Student: What surface does this minibinder cover on its target, the Alistipes methylated-DNA--protein-cysteine methyltransferase?

The target is: MEEAQLLYVTTPVAELGITATPRAVTSVFFRAQPPTAASGAREVTRGEAQRLLREAADQLEEYFAGLRRRFTLPLELRGTPFQRAVWEAVGRIPYGEVRSYARIAAEIGRPGACRAVGMANHRNPAVLLIPCHRVVGSDGSLTGYAGGVEAKRLLLELERNYKCDTEPEAVSSNVSKETLF

The starting binder is: SREELIARYRELEARKAALEALKDEAMRRLQESSDGDEKLRYFQAAPDRLAEIIAAQRQMNEIILALRQ

Here is the predicted structure of the unmutated complex.
Amino acid sequence: MEEAQLLYVTTPVAELGITATPRAVTSVFFRAQPPTAASGAREVTRGEAQRLLREAADQLEEYFAGLRRRFTLPLELRGTPFQRAVWEAVGRIPYGEVRSYARIAAEIGRPGACRAVGMANHRNPAVLLIPCHRVVGSDGSLTGYAGGVEAKRLLLELERNYKCDTEPEAVSSNVSKETLF
Amino acid sequence: SREELIARYRELEARKAALEALKDEAMRRLQESSDGDEKLRYFQAAPDRLAEIIAAQRQMNEIILALRQ
Repeated sequence: MEEAQLLYVTTPVAELGITATPRAVTSVFFRAQPPTAASGAREVTRGEAQRLLREAADQLEEYFAGLRRRFTLPLELRGTPFQRAVWEAVGRIPYGEVRSYARIAAEIGRPGACRAVGMANHRNPAVLLIPCHRVVGSDGSLTGYAGGVEAKRLLLELERNYKCDTEPEAVSSNVSKETLF
Repeated sequence: SREELIARYRELEARKAALEALKDEAMRRLQESSDGDEKLRYFQAAPDRLAEIIAAQRQMNEIILALRQ
């Protein structure tokens, strides 16, 4: 088995842990609430980290900088078929939008399963990469997020502020040419 | 010139380190605050600081590529 590595990243909402093998990111979690599965990964520094783990940290930093709206990281999801269906549906929620638990339940063909969807959403193995903060109560309530209501609110505020901004590639392509001013 | 690129790289490196120190201080205060409005203000300021750090790193990477030529 390829060895999984663990890297901690400080973000404006919390310190996050990322675990990855060379092939895939296997978790993203709040350091205060580590999953049992992360206990097998060897902790490394940013400089020691393998390529995929460094890329994951870079993309998270770009997200919090308002420069990234989508993640392009391979994920290895472990869960029941129902949990994976929920996480896949949640993964399709666009940046800056929200969906109700009821709508997610209907989307996966289980319209009576709102409570079970909420539980699966709470057990999200890769916070931010699977955007469970974008799932809210039908009344707008912000319960059911692993990082707590405050982190969820802050993430939604971030996305609201950058929803219609310029694509990051356009910004980065102009930087080197302007360095000589 | 090669000397100008190296000097620019060192300037960016120093600027990036200073920005990272400011980011770390802001994040520390954000984590220690018990006032939700204060937390939101620190949180709303964080993207600009992070974007400046990323821009500096990208410029440093471009200089490395130019120096390989």

Tutor: It covers a largely nonpolar patch formed by target Pro12, Val13, Phe64, Ala65, Leu67, Leu154 and Leu158, bordered by charged residues such as Glu62, Glu150 and Arg153. The binder's second helix makes most of the contact. All structures and outcomes here are computed rather than measured, so real binding may differ.

Student: Binder Gln44 grazes target Glu157 and Asn161, and binder Arg58 forms a salt bridge with target Glu62. Does Q44M + R58K retain, exceed or fall short of the starting design's predicted binding?

Tutor: It far exceeds it and becomes the parent, the design that further edits build on. Met44 rests against target Leu158 and Asn161, while Lys58 loses the bridge. The pose shifts, bringing binder Leu40 onto target Leu154 and binder Phe43 onto target Phe64. Methionine plausibly suits the nonpolar patch better, though this pair alone cannot assign credit.

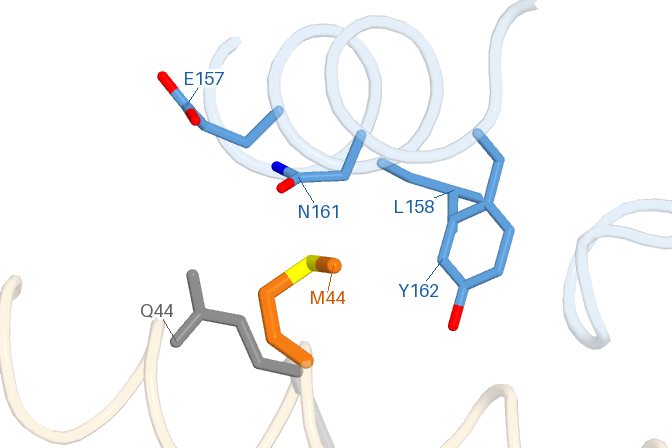
Q44M is shown with the old side chain gray, the new one orange, and target Glu157, Leu158, Asn161 and Tyr162 blue. Throughout, dashed lines are the polar contacts of just the one model drawn; a bond that most other predictions lack is treated as absent in the text.

Student: Binder Leu30, in the first helix, brushes target Pro12, and binder Asp37 brushes target Arg153. Does L30I + D37H outperform the parent?

Tutor: No, it is predicted to underperform. Ile30 still skims Pro12, but His37 makes no lasting contact, and binder Gly36 loses its backbone hydrogen bond to Arg153. The aspartate's negative charge may help position that arginine, although either edit could be responsible.

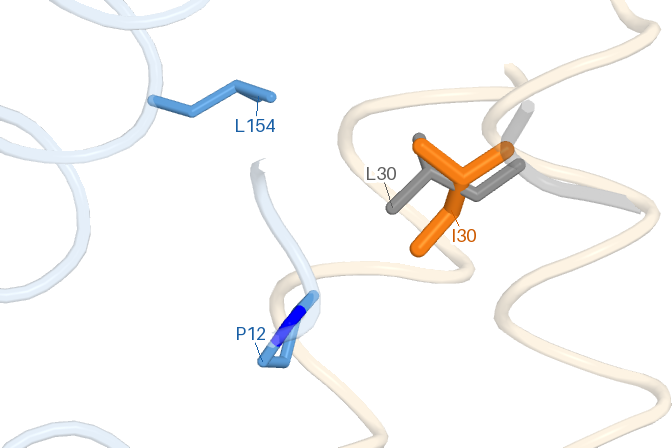
L30I is shown near target Pro12 and Leu154.

Student: Binder Lys58 has no regular partner. How would K58R change the interaction?

Tutor: It likely wouldn't change predicted binding, so the parent stays. The bridge to target Glu62 returns, perhaps adding little because water competes for both charges. This also points to Met44 as the source of the earlier gain.

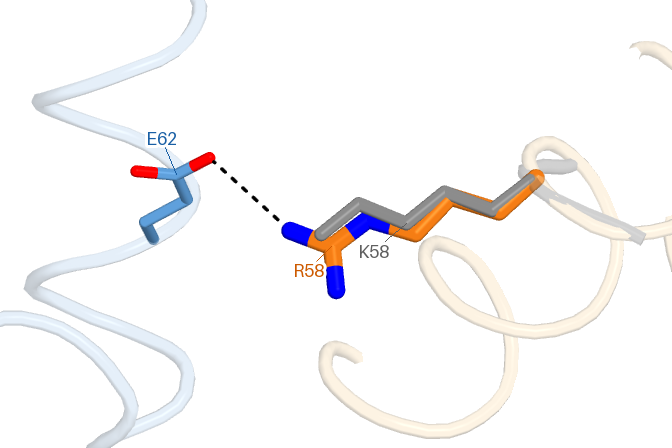
K58R is shown with target Glu62.

Student: Binder Ala51 sits against target Leu67. Would A51Y hurt the grip?

Tutor: Yes, it is expected to weaken binding. Tyr51 meets the same leucine, so the contacts do not explain the loss.

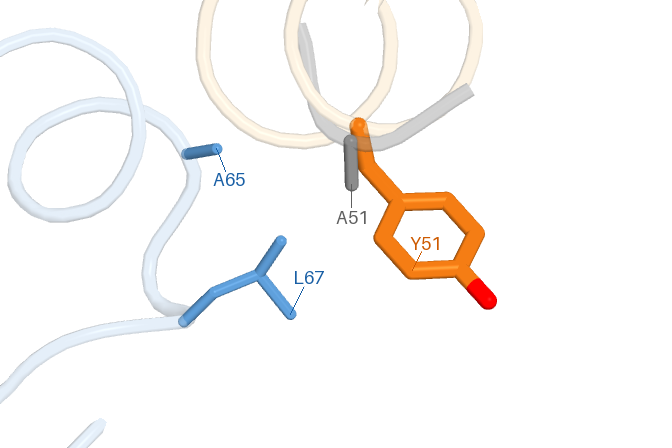
A51Y is shown beside target Ala65 and Leu67.

Student: Binder Phe43 nestles among target Pro12, Val13, Phe64, Leu154 and Leu158, while binder Lys58 is unpaired. In what direction, if any, would F43R + K58R move binding?

Tutor: Sharply downward in the prediction, with no reliable placement of the binder. Since K58R alone is neutral, the likely cause is putting a charge where an aromatic ring fills a hydrophobic pocket.

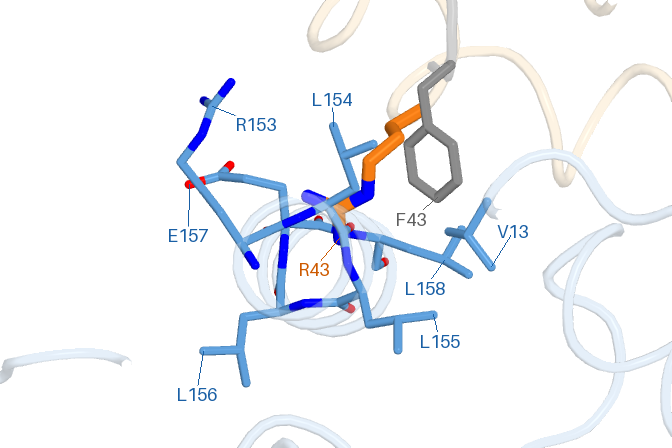
F43R is overlaid on the parent's pose, near target Val13, Leu154, Glu157 and Leu158.

Student: Binder Leu30 grazes target Pro12, binder Met44 meets target Leu158 and Asn161, and binder Leu50 covers target Phe64 and Ala65. Does L30Y + M44S + L50I match, exceed or fall short of the parent?

Tutor: Its predicted binding falls far short, and the pose is uncertain. Serine lacks methionine's nonpolar reach, tyrosine adds bulk, and isoleucine branches nearer the backbone than leucine. Any of these could spoil the fit.

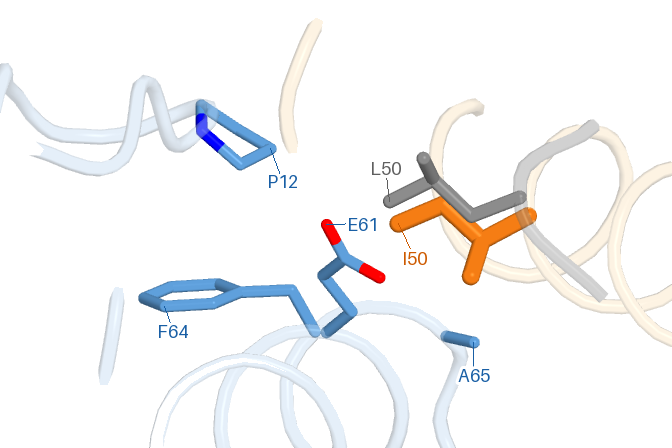
L50I is overlaid on the parent's pose, near target Pro12, Glu61, Phe64 and Ala65.

Student: Binder Phe43 fills that pocket, and binder Asp48 hydrogen-bonds to target Tyr162. Does F43L + D48M outperform the parent?

Tutor: No, it is predicted to do far worse, without a dependable pose. Leucine is hydrophobic but may be too small to replace the ring. The effect of D48M cannot be separated out.

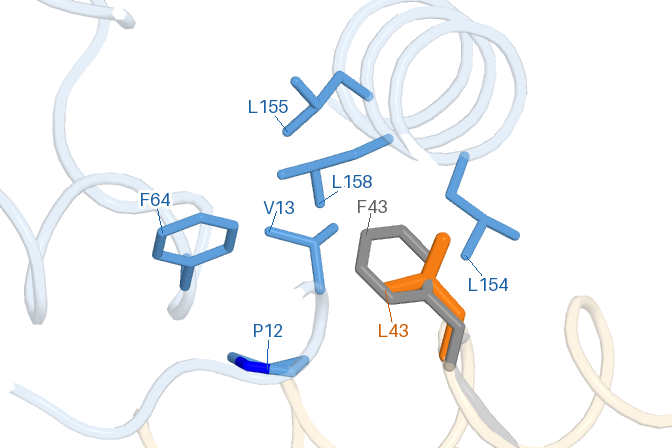
F43L is overlaid on the parent's pose, among target Pro12, Val13, Phe64, Leu154 and Leu158.

Student: Binder Met44 lies on target Leu158 and Asn161, binder Ile54 touches target Glu62, and binder Ala56 has no stable contact. How would M44Q + I54F + A56V change the interaction?

Tutor: It would greatly weaken the modelled interaction, leaving the binder's position unclear. Undoing the helpful methionine probably contributes, and the two bulkier side chains may add to the cost.

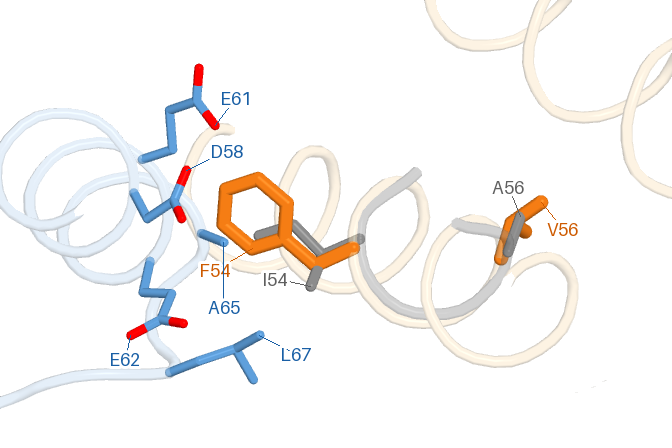
I54F + A56V is overlaid on the parent's pose, near target Glu61, Glu62, Ala65 and Leu67.

Student: Binder Leu30 and Asp37 only skim target Pro12 and Arg153, respectively. Would L30Q + D37L hurt the grip?

Tutor: Yes, predicted binding drops steeply, and no convincing pose emerges. Both variants that edit this pair lose ground, suggesting that light contacts can matter, perhaps by supporting the helices or balancing nearby charge.

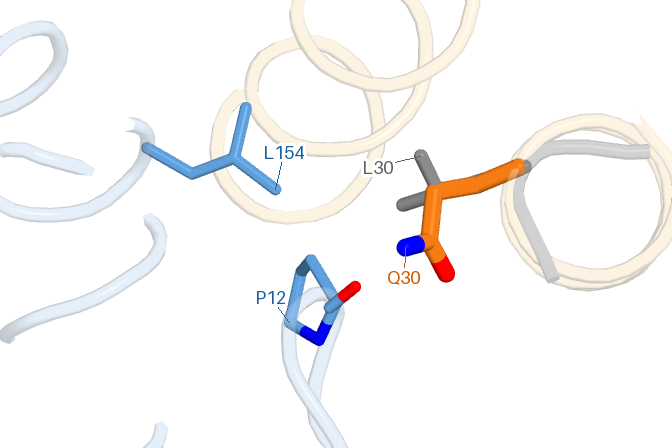
L30Q is overlaid on the parent's pose, near target Pro12 and Leu154.

Student: Binder Pro47 rests on target Ala65, Leu158 and Tyr162. Which way, if any, would P47T move binding?

Tutor: Upward, by prediction, making this the new parent. Thr47 contacts target Pro12, Phe64 and Leu158. Along the helix, binder Leu50 gains target Glu61, binder Ala51 moves from target Leu67 to Ala65, and binder Ile54 reaches Leu67, though binder Phe43 loses Phe64. Proline interrupts helical hydrogen bonding, so replacing it may let the helix settle better.

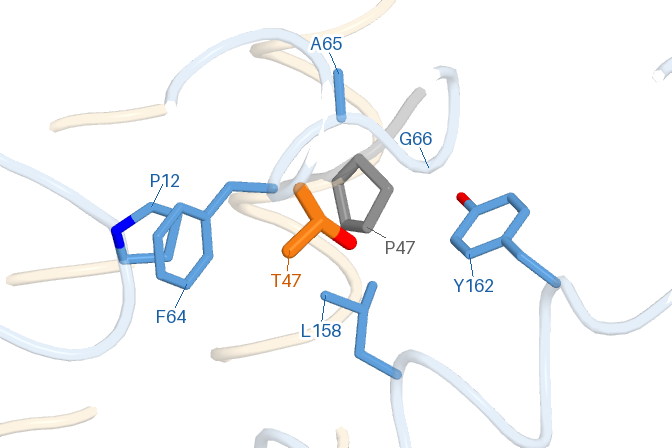
P47T is shown with target Pro12, Phe64, Ala65, Leu158 and Tyr162.

Student: Binder Leu30 now brushes target Pro12, Glu150 and Leu154. Binder Leu40 meets target Leu154 and Glu157, and binder Leu50 covers target Glu61, Phe64 and Ala65. Does L30E + L40V + L50K retain, exceed or fall short of the parent's binding?

Tutor: It is predicted to fall far short, with no trustworthy arrangement of the complex. Swapping leucines for charged or shorter side chains probably erodes nonpolar packing, but no single edit can be blamed.

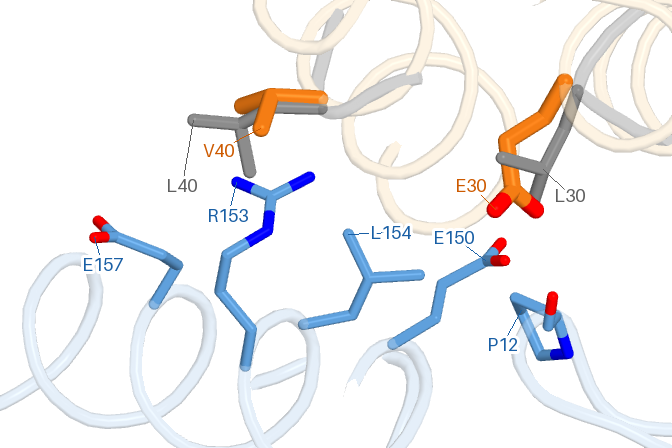
L40V + L30E is overlaid on the parent's pose, near target Pro12, Glu150, Leu154 and Glu157.

Student: Binder Gly36 hydrogen-bonds through its backbone to target Arg153, binder Leu40 meets target Leu154 and Glu157, and binder Thr47 touches target Pro12, Phe64 and Leu158. Does G36R + L40R + T47I outperform the parent?

Tutor: No, its computed binding is far worse. Arg36 presses against the like-charged Arg153, and Arg40 keeps Glu157 but loses Leu154. Ile47 adds target Ala65 and Tyr162, while binder Ala51 loses Ala65. Repulsion and lost leucine packing are plausible causes, though the larger isoleucine could also interfere.

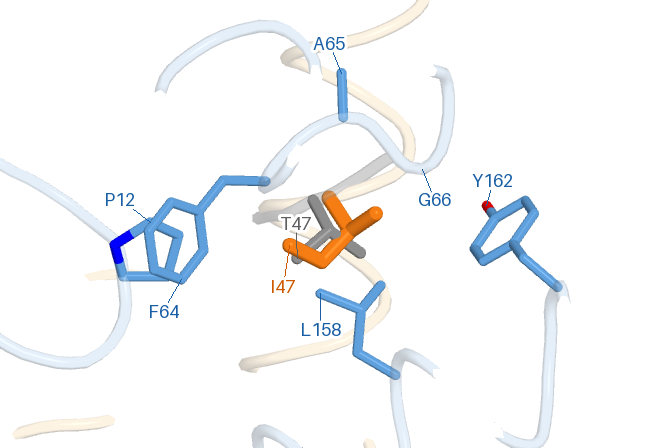
T47I is shown with target Pro12, Phe64, Ala65, Leu158 and Tyr162.

Student: Binder Ala51 touches target Ala65, and binder Lys58 remains unpaired. How would A51Y + K58R change the interaction?

Tutor: Predicted binding likely wouldn't change, so neither edit is kept. Tyr51 trades Ala65 for target Leu67, and Arg58 bridges to target Glu62. Tyrosine seems better tolerated than before, possibly because of binder Thr47 or the arginine.

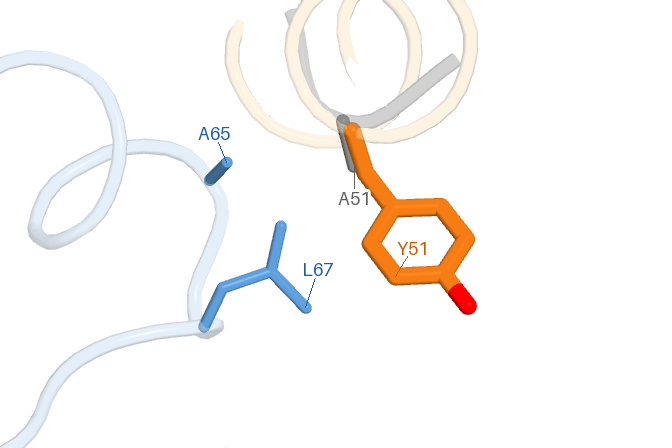
A51Y is shown next to target Ala65 and Leu67.

Student: Would K58R alone, replacing that unpaired lysine, hurt this parent's grip?

Tutor: No, modelled binding holds steady, and the parent stays. The bridge to target Glu62 again forms without evident benefit.

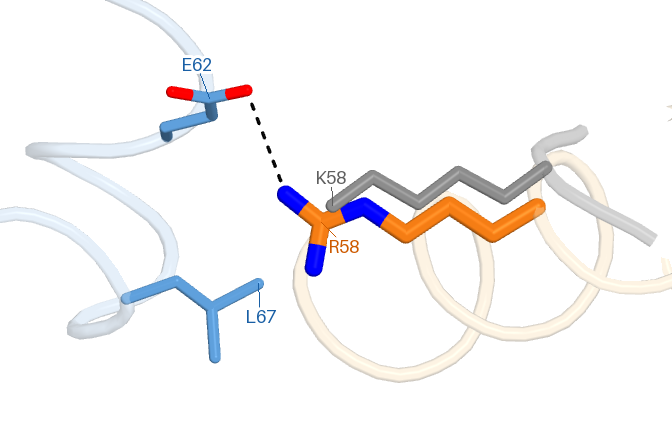
K58R is shown near target Glu62 and Leu67.

Student: Binder Asp48 hydrogen-bonds to target Tyr162, binder Ala51 touches target Ala65, and binder Lys58 has no partner. In what direction, if any, would D48V + A51Y + K58R move binding?

Tutor: Upward in the prediction, and all three edits are kept. Val48 has no persistent target contact, Tyr51 spans target Ala65 and Leu67, and Arg58 pairs with target Glu62. Binder Phe43 also regains target Phe64. Because A51Y + K58R is neutral, D48V appears to make the difference in this combination. Its own contacts don't explain why, but it may help its neighbours seat better.

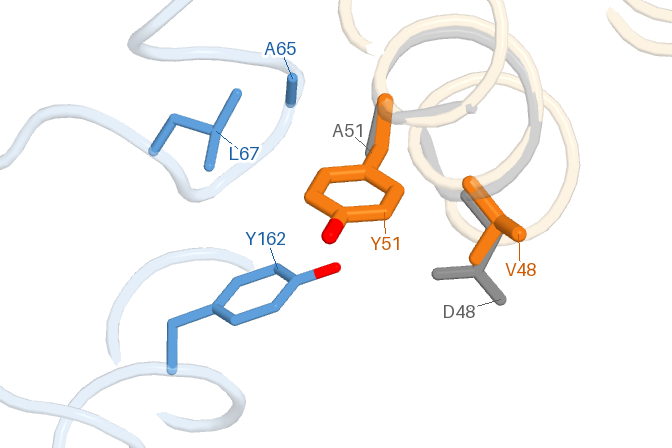
A51Y + D48V is shown with target Ala65, Leu67 and Tyr162.

Student: Which design comes out best overall?

Tutor: That variant, which carries Q44M + P47T + D48V + A51Y, with the original Arg58 restored. It has a confidently modelled interface and is predicted to bind far better than the start.

Its sequence is: SREELIARYRELEARKAALEALKDEAMRRLQESSDGDEKLRYFMAATVRLYEIIAAQRQMNEIILALRQ

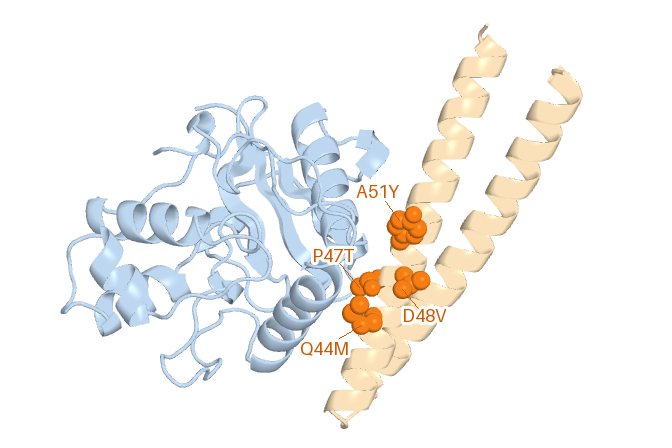
The whole final complex is shown with the target pale blue, the binder pale orange, and side chains that differ from the start as orange spheres.

Student: So what does this target want from a binder?

Tutor: The predictions favor a helix with a mostly nonpolar face. At its centre, binder Phe43 sets an aromatic ring among target Pro12, Val13, Phe64, Leu154 and Leu158. Beside it, the binder benefits from a long nonpolar methionine at 44 and threonine over proline at 47. Binder Leu40, Leu50 and Ile54 extend the face, though they are only tested alongside other edits. Binder Val48 helps in the company of Tyr51 and Arg58, neither of which helps alone.

The predictions argue against charge at binder position 43. More tentatively, they disfavor shrinking or charging the binder's other nonpolar contacts, replacing its Leu30 and Asp37 together, and putting positive charge next to target Arg153, whose hydrogen bond to the backbone of binder Gly36 seems worth preserving.